# Shaping a minibinder against FabR

FabR is a bacterial helix-turn-helix transcriptional repressor that regulates unsaturated fatty acid synthesis. The site considered here is mostly helical, with aromatic and aliphatic side chains lying among charged ones.

Target sequence: MSNNIGIRAKQKEKTRRSLIEAAFSQLSAERSFTSLSLREVAREAGIAPTSFYRHFKDVDELGLTMVDESGLMLRQLMRQARQRIAKGGSVIRTSVATFMEFIGNNPNAFRLLLRERSGTSAEFRAAVAREIQHFIAELADYLEQESSMPRYFTEMQSEAMVTIVFSAGAEALDIDIEKRQKLEERLVLQLRMIAKGAYYWYRRDQETETPLQNNPDTKKKTHLKGDK

The starting minibinder, 78 residues with three helices: SREKKFLEREVEILKELVEEISDNAGRLKKYFERRLDELEKQIKENKISSSVARAILFILQFEIFFAFIISDAKNGKD

Backbone model:
């Protein structure tokens, strides 16, 4: 038996956790966060509805805490991923693996964020969309700084990569662990294809300043100078 | 006000996380610094709802995660 301080702190946290888990368990593809009721959440958690207010002001505060709880887990996984990459791990593979691990450990929390159809308010969804668009633009700036590609290509690359990661995350919510591993390998390949495709497409546009080497002529030779 | 103090605390935590981004990813680091400063100001001025502030904080954590990954990869490529 733990000491008295540990028991009280653990019991309070356990009750709060039960409310959070009850709210998560009621979310689904058919049930939005805005349709949750305080009484239903309390009933699922096995506590009196009046006891709910000792932990949360209202259902909205509960929903925000659900997001906060997922954020704590994500920060822990980020730290683990950085350590793996510092030891020589593949950046893309480690990033995708960490992302899939987060989703596997937090399926209902991620459902609130990525499967926005029924779990969040319009104001919440608009804020998420704006932040994603801001990040896409900044990632494009970063990619432009790191390569010779002009903004048009880096913006297309950034948008494609961010979009497909979020789409894969949404797909991962509805499949089992074994299928998530296959999705992980698919996402890694897709991210690599997007990055290489953006570069090769850019390079072909640059080559239009030299004699065109297409199939209609002889479809040979790759030995054109793309210098000056 | 308890909500406000919580949100300000979360902003500070993310600012500390952003400081860990490598300087060779400095453009992304400065972007996050600006976004977190803007969010902190909106929270202090009561110009943003708690739900929106938390949504922004949560998605920023994913973005910072990508910045860590990109930053660490660049160090290995140099």

All structures and binding outcomes here come from computation, and none is an experimental result. Each mutant is built on the running best, initially the starting design, and compared with it. Substitutions are always in the binder.

## Helix 3 and neighbouring helix 2

What does Phe62 to Asp do in the middle of helix 3? Predicted binding is greatly reduced. The ring sits against the target's Leu74, Phe99 and Phe102, whereas the mutant cannot be placed on FabR with any confidence. The likely cause is that a short, charged side chain leaves this greasy patch unfilled and is costly to remove from water.

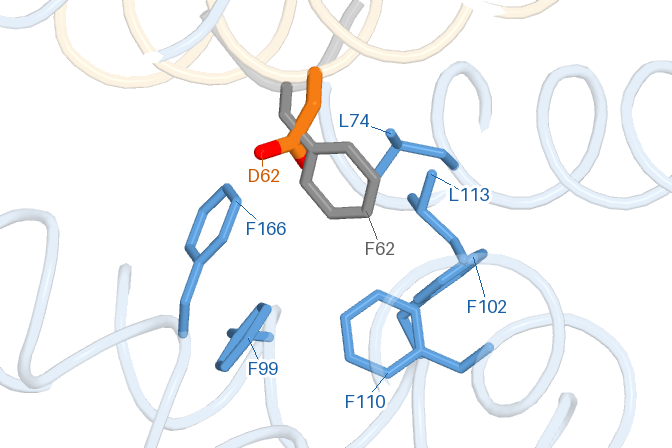
Phe62 to Asp overlaid on the earlier pose, with the old side chain gray, the new one orange and target residues, including Leu74, Phe99 and Phe102, blue. Throughout, dashed lines are the polar contacts of just the one model drawn; a bond that most other predictions lack is treated as absent in the text.

How about Phe68 to Tyr, further along the helix? This leaves predicted binding essentially unchanged. Phenylalanine touches the target's Met78 and Arg82, and tyrosine keeps only Arg82. New contacts elsewhere may offset that loss, but the substitution is not kept.

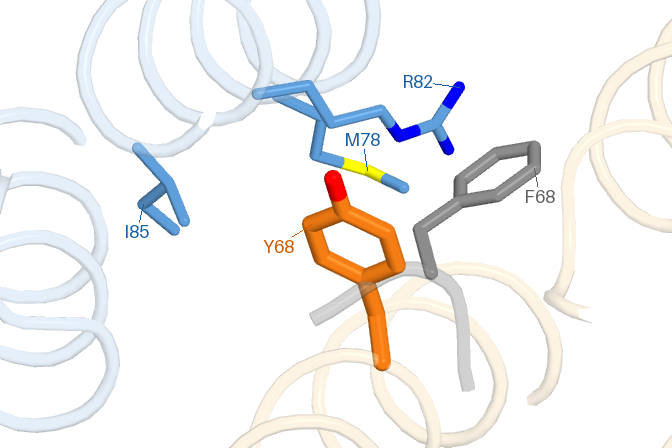
Phe68 to Tyr beside target Met78, Arg82 and Ile85.

Does Ile70 to Val, which trims one carbon from helix 3, matter? Predicted binding stays about the same. Valine still meets the target's Tyr142 and also reaches Leu139, so either branched hydrophobe seems adequate. Isoleucine stays.

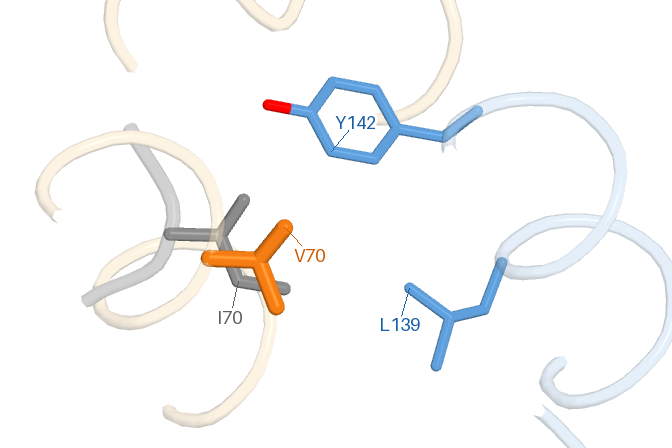
Ile70 to Val with target Leu139 and Tyr142.

What follows from Arg27 to Trp in helix 2? There is no appreciable change in predicted binding. Arginine lies against the target's Asp141 and hydrogen bonds to Gln145. Tryptophan touches both, adds Tyr142 and hydrogen bonds to Glu138 instead, apparently an even trade. The starting design remains the running best.

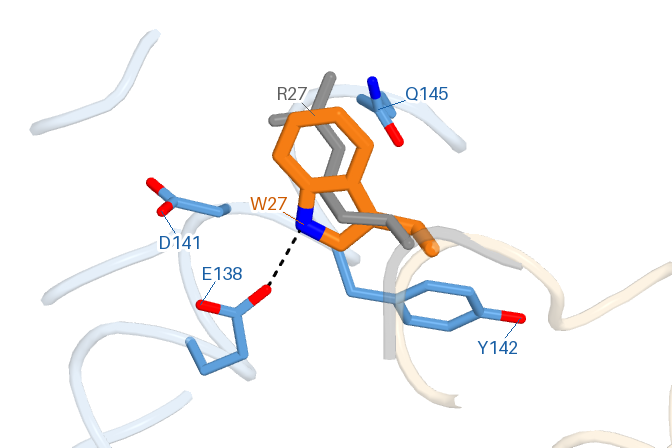
Arg27 to Trp near target Glu138, Asp141, Tyr142 and Gln145.

## Helix 1 and the edges of the interface

What does a hydroxyl do in helix 1, with Phe6 to Tyr? Predicted binding is greatly improved, and this mutant becomes the running best. The binder shifts, and the ring leaves the target's Asp68 for Phe33, Gly63, Leu64 and Val67. Binder Arg2 gains contact with target Thr34 and a salt bridge to Asp60, while binder Glu10 and Glu20 lose their original salt bridges. A less polar home for the ring and a new anchor at the helix tip plausibly outweigh those losses, though the hydroxyl's own role is unclear.

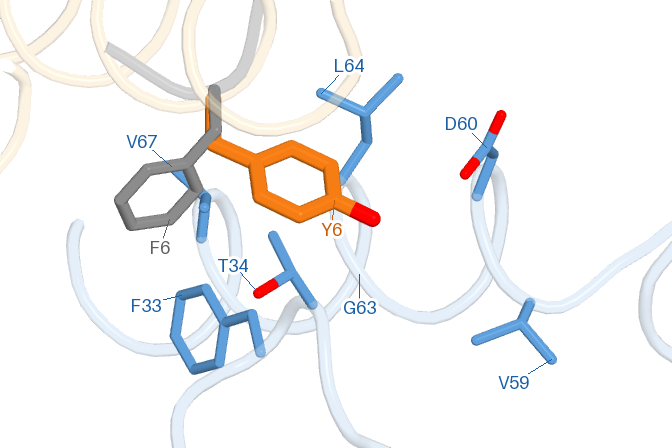
Phe6 to Tyr, with the old binder overlaid on the new pose, near target Phe33, Gly63, Leu64 and Val67.

Near the binder's other end, how does Lys74 to Met fare? It reduces predicted binding. Lysine rests against the target's acidic Glu146, while the uncharged methionine meets Leu143. The binder moves and its Arg2 loses target Thr34 and Asp60, so some of the cost may arise far from the substitution.

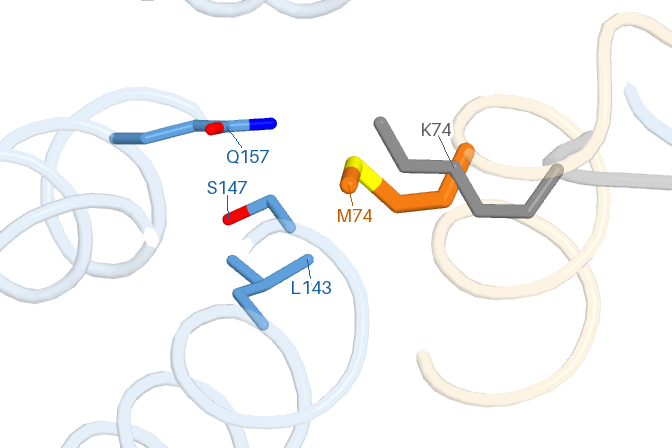
Lys74 to Met, with the old binder overlaid on the new pose, near target Leu143, Ser147 and Gln157.

What about Ile21 to Glu, in the loop after helix 1? Predicted binding falls sharply. Isoleucine has no consistent partner on FabR, and glutamate forms a salt bridge with target Arg82. However, the binder repositions and its Arg2 again loses both partners. The new ion pair seems not to repay the rearrangement.

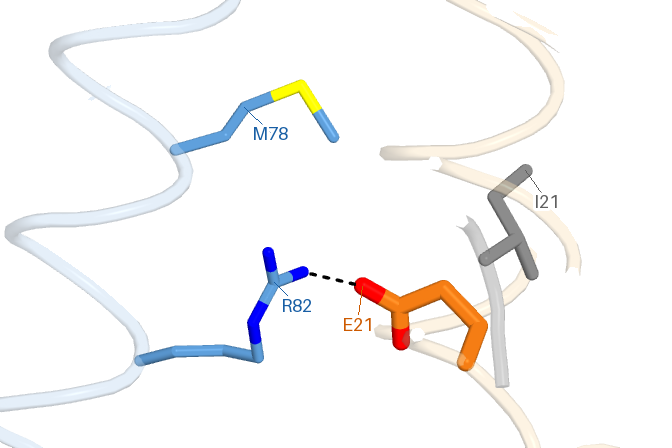
Ile21 to Glu with target Met78 and Arg82.

What happens when Glu10 to Gln removes a charge from helix 1? Predicted binding improves, and Gln10 joins Tyr6 in the running best. Both side chains touch the target's Val67, so the contacts alone do not explain the gain. Having lost its salt bridge to target Arg75 in the Tyr6 pose, this position may be better served by a neutral amide.

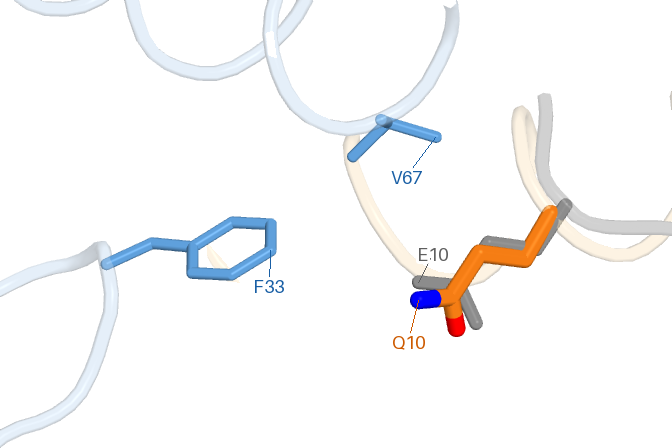
Glu10 to Gln beside target Phe33 and Val67.

And Glu20 to Asp, which shortens an acid at the end of helix 1? The result is a large reduction in predicted binding. Aspartate keeps the salt bridge that glutamate now makes with target Arg75 and adds a backbone hydrogen bond with Arg82. The cost may lie elsewhere: binder Tyr6 loses target Val67, and binder Phe62 loses target Phe135.

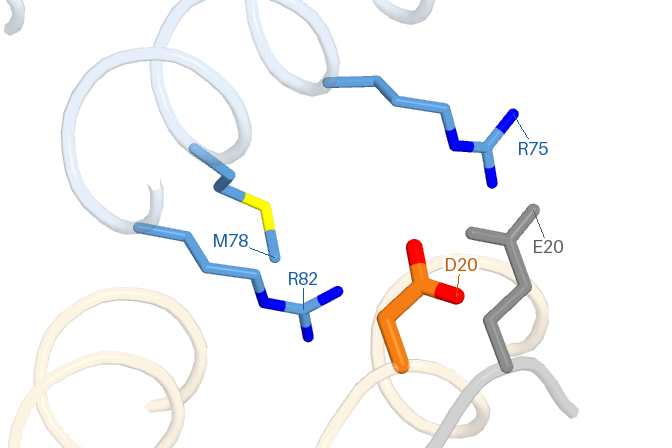
Glu20 to Asp near target Arg75, Met78 and Arg82.

## Along the face of helix 3

How does Phe68 to Ile compare with the running best? Predicted binding is improved, and Ile68 is carried forward with Tyr6 and Gln10. Isoleucine touches the target's Met78 and Arg82, as phenylalanine does, and binder Glu20 regains its salt bridge to that arginine. A smaller hydrophobe may leave the arginine room to pair while preserving the methionine contact that tyrosine gives up.

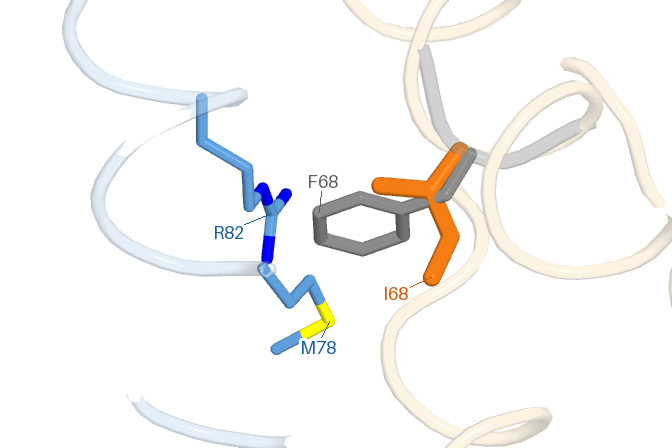
Phe68 to Ile with target Met78 and Arg82.

What does Ser51 to Glu do at the start of the helix? Predicted binding is reduced. Both residues lie against the target's Phe124, and the added charge finds no salt bridge. An unpaired acid beside an aromatic ring is probably unfavorable, and binder Phe62 also loses target Thr98 and Phe135.

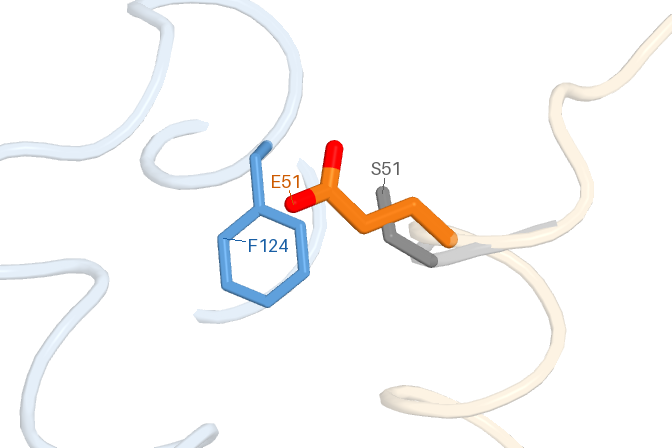
Ser51 to Glu beside target Phe124.

What comes of swapping one hydrophobe for another with Phe58 to Leu? Predicted binding drops steeply. In the running best, the ring spans the target's Phe102, Asn106, Ala109, Phe110 and Leu113. Leucine reaches only Ala109 and Leu113, losing both aromatic partners, which suggests that this pocket needs a broad, flat side chain.

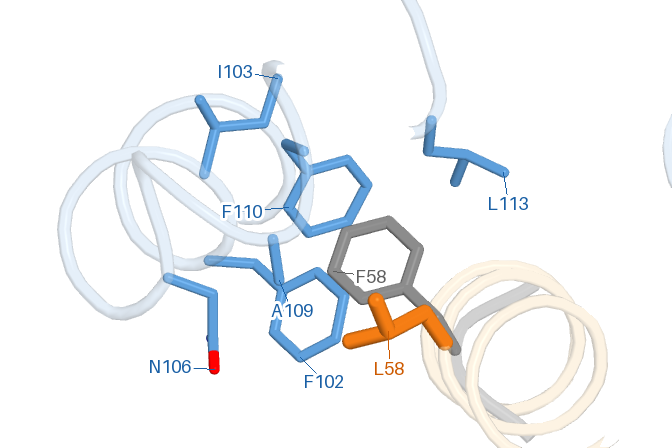
Phe58 to Leu among target Phe102, Asn106, Ala109, Phe110 and Leu113.

What if a ring is introduced, with Ile69 to Phe? Predicted binding is much reduced. Isoleucine fits against the target's Ala81, Ile85 and Thr94. Phenylalanine keeps the first two and trades the third for Met78, Ser95 and Thr98. Meanwhile binder Ser51 and Gln61 lose contacts, so the extra bulk may unseat other parts of the helix.

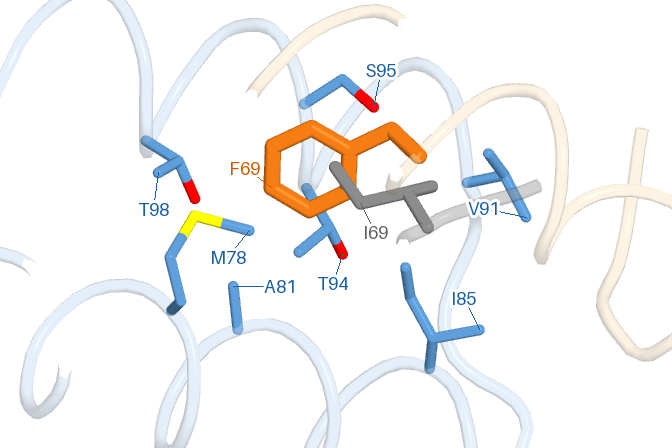
Ile69 to Phe among target Met78, Ala81, Ile85, Thr94, Ser95 and Thr98.

Does the extra carbon of Val52 to Ile make a difference? Predicted binding is more or less unchanged, and valine stays. Both residues touch the target's Glu123 and Phe124, so the added carbon finds no new partner.

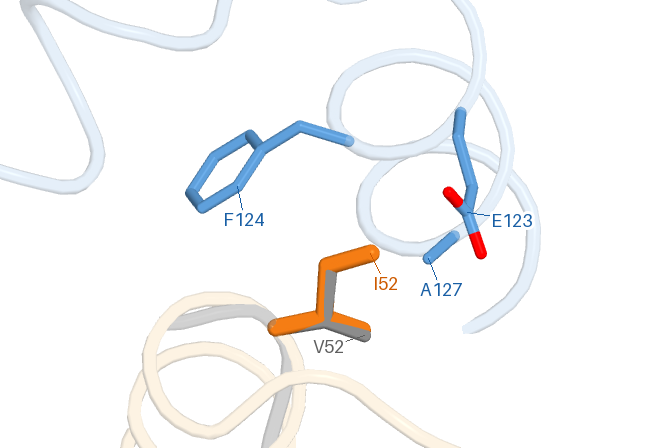
Val52 to Ile near target Glu123, Phe124 and Ala127.

How does Glu63 to Leu fare in the middle of the helix? It greatly reduces predicted binding. Glutamate touches the target's Phe135 while lying near two like charges, target Glu131 and Glu138. Leucine keeps the ring contact and removes the apparent repulsion, so local contacts do not account for the result. Distant losses may contribute, as binder Arg2 parts from target Thr34 and binder Tyr6 from target Val67.

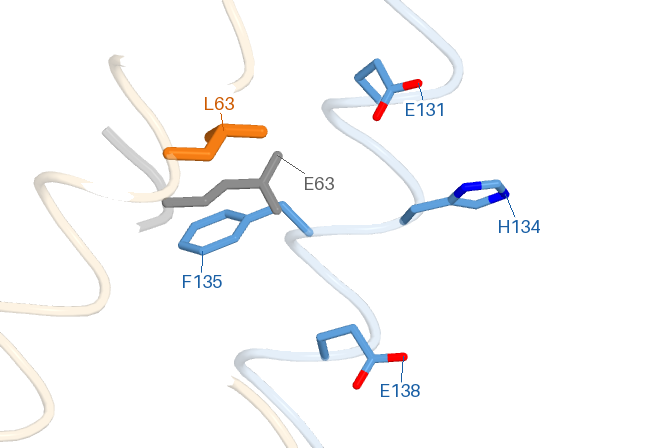
Glu63 to Leu with target Glu131, His134, Phe135 and Glu138.

## Around the turns between helices

What does Asn24 to Ser do in the loop before helix 2? Predicted binding is reduced. Asparagine makes no lasting contact with FabR, and serine only grazes target Tyr142. The effect may be indirect, through loop shape, since helix 2 contacts rearrange and binder Phe62 loses target Thr98 and Phe135.

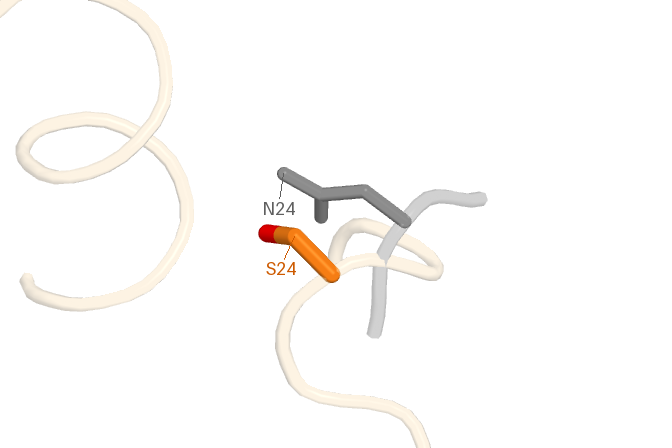
Asn24 to Ser, with no target residue near enough to be drawn.

What about Val52 to His, early in helix 3? Predicted binding is strongly reduced. Histidine keeps the target's Phe124 but loses Glu123, and neighbouring binder Ser51 loses its contact too. Since isoleucine is tolerated, the position seems to prefer a branched aliphatic side chain to a polar ring.

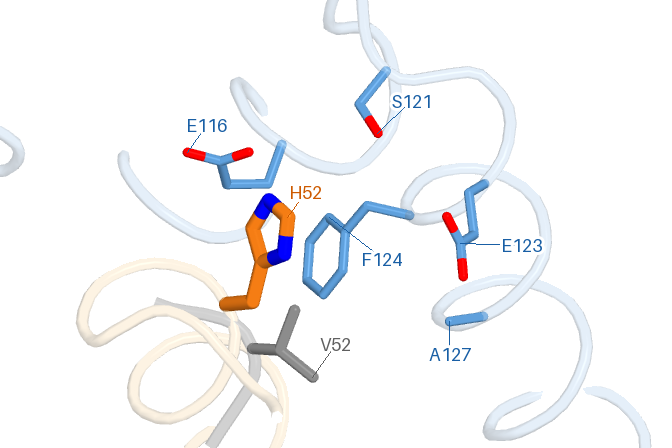
Val52 to His near target Glu116, Glu123, Phe124 and Ala127.

## What FabR wants from a binder

The best design overall combines Phe6 to Tyr, Glu10 to Gln and Phe68 to Ile. Its predicted binding is greatly improved over the start, and its interface is modelled with confidence.

Final sequence: SREKKYLERQVEILKELVEEISDNAGRLKKYFERRLDELEKQIKENKISSSVARAILFILQFEIFFAIIISDAKNGKD

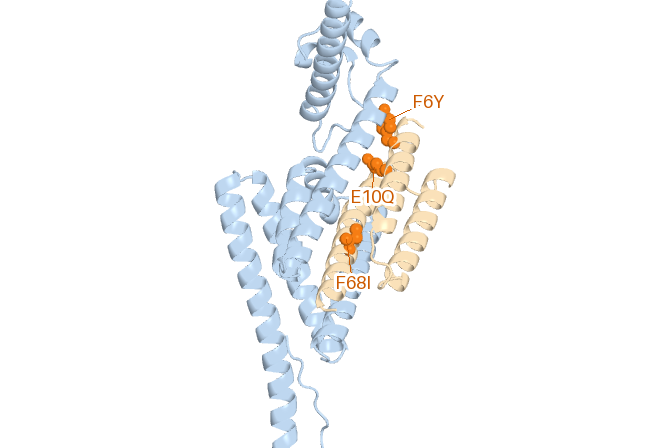
The final complex, with FabR pale blue, the binder pale orange and side chains that differ from the start as orange spheres.

The predictions favor a closely fitted hydrophobic face on helix 3, with binder Phe58 and Phe62 set among the target's phenylalanines. Branched aliphatic residues suit other places along that face: isoleucine at 68 and 69, and valine or isoleucine at 52 and 70. On helix 1, they favor tyrosine at 6 and neutral glutamine at 10, in a pose that pairs binder Arg2 with target Asp60.

They disfavor new acids at binder positions 21, 51 and 62, leucine at 58, phenylalanine at 69 and histidine at 52. They also favor keeping the binder's Glu20, Asn24, Glu63 and Lys74, where replacements that look harmless locally come with lost contacts elsewhere in the interface.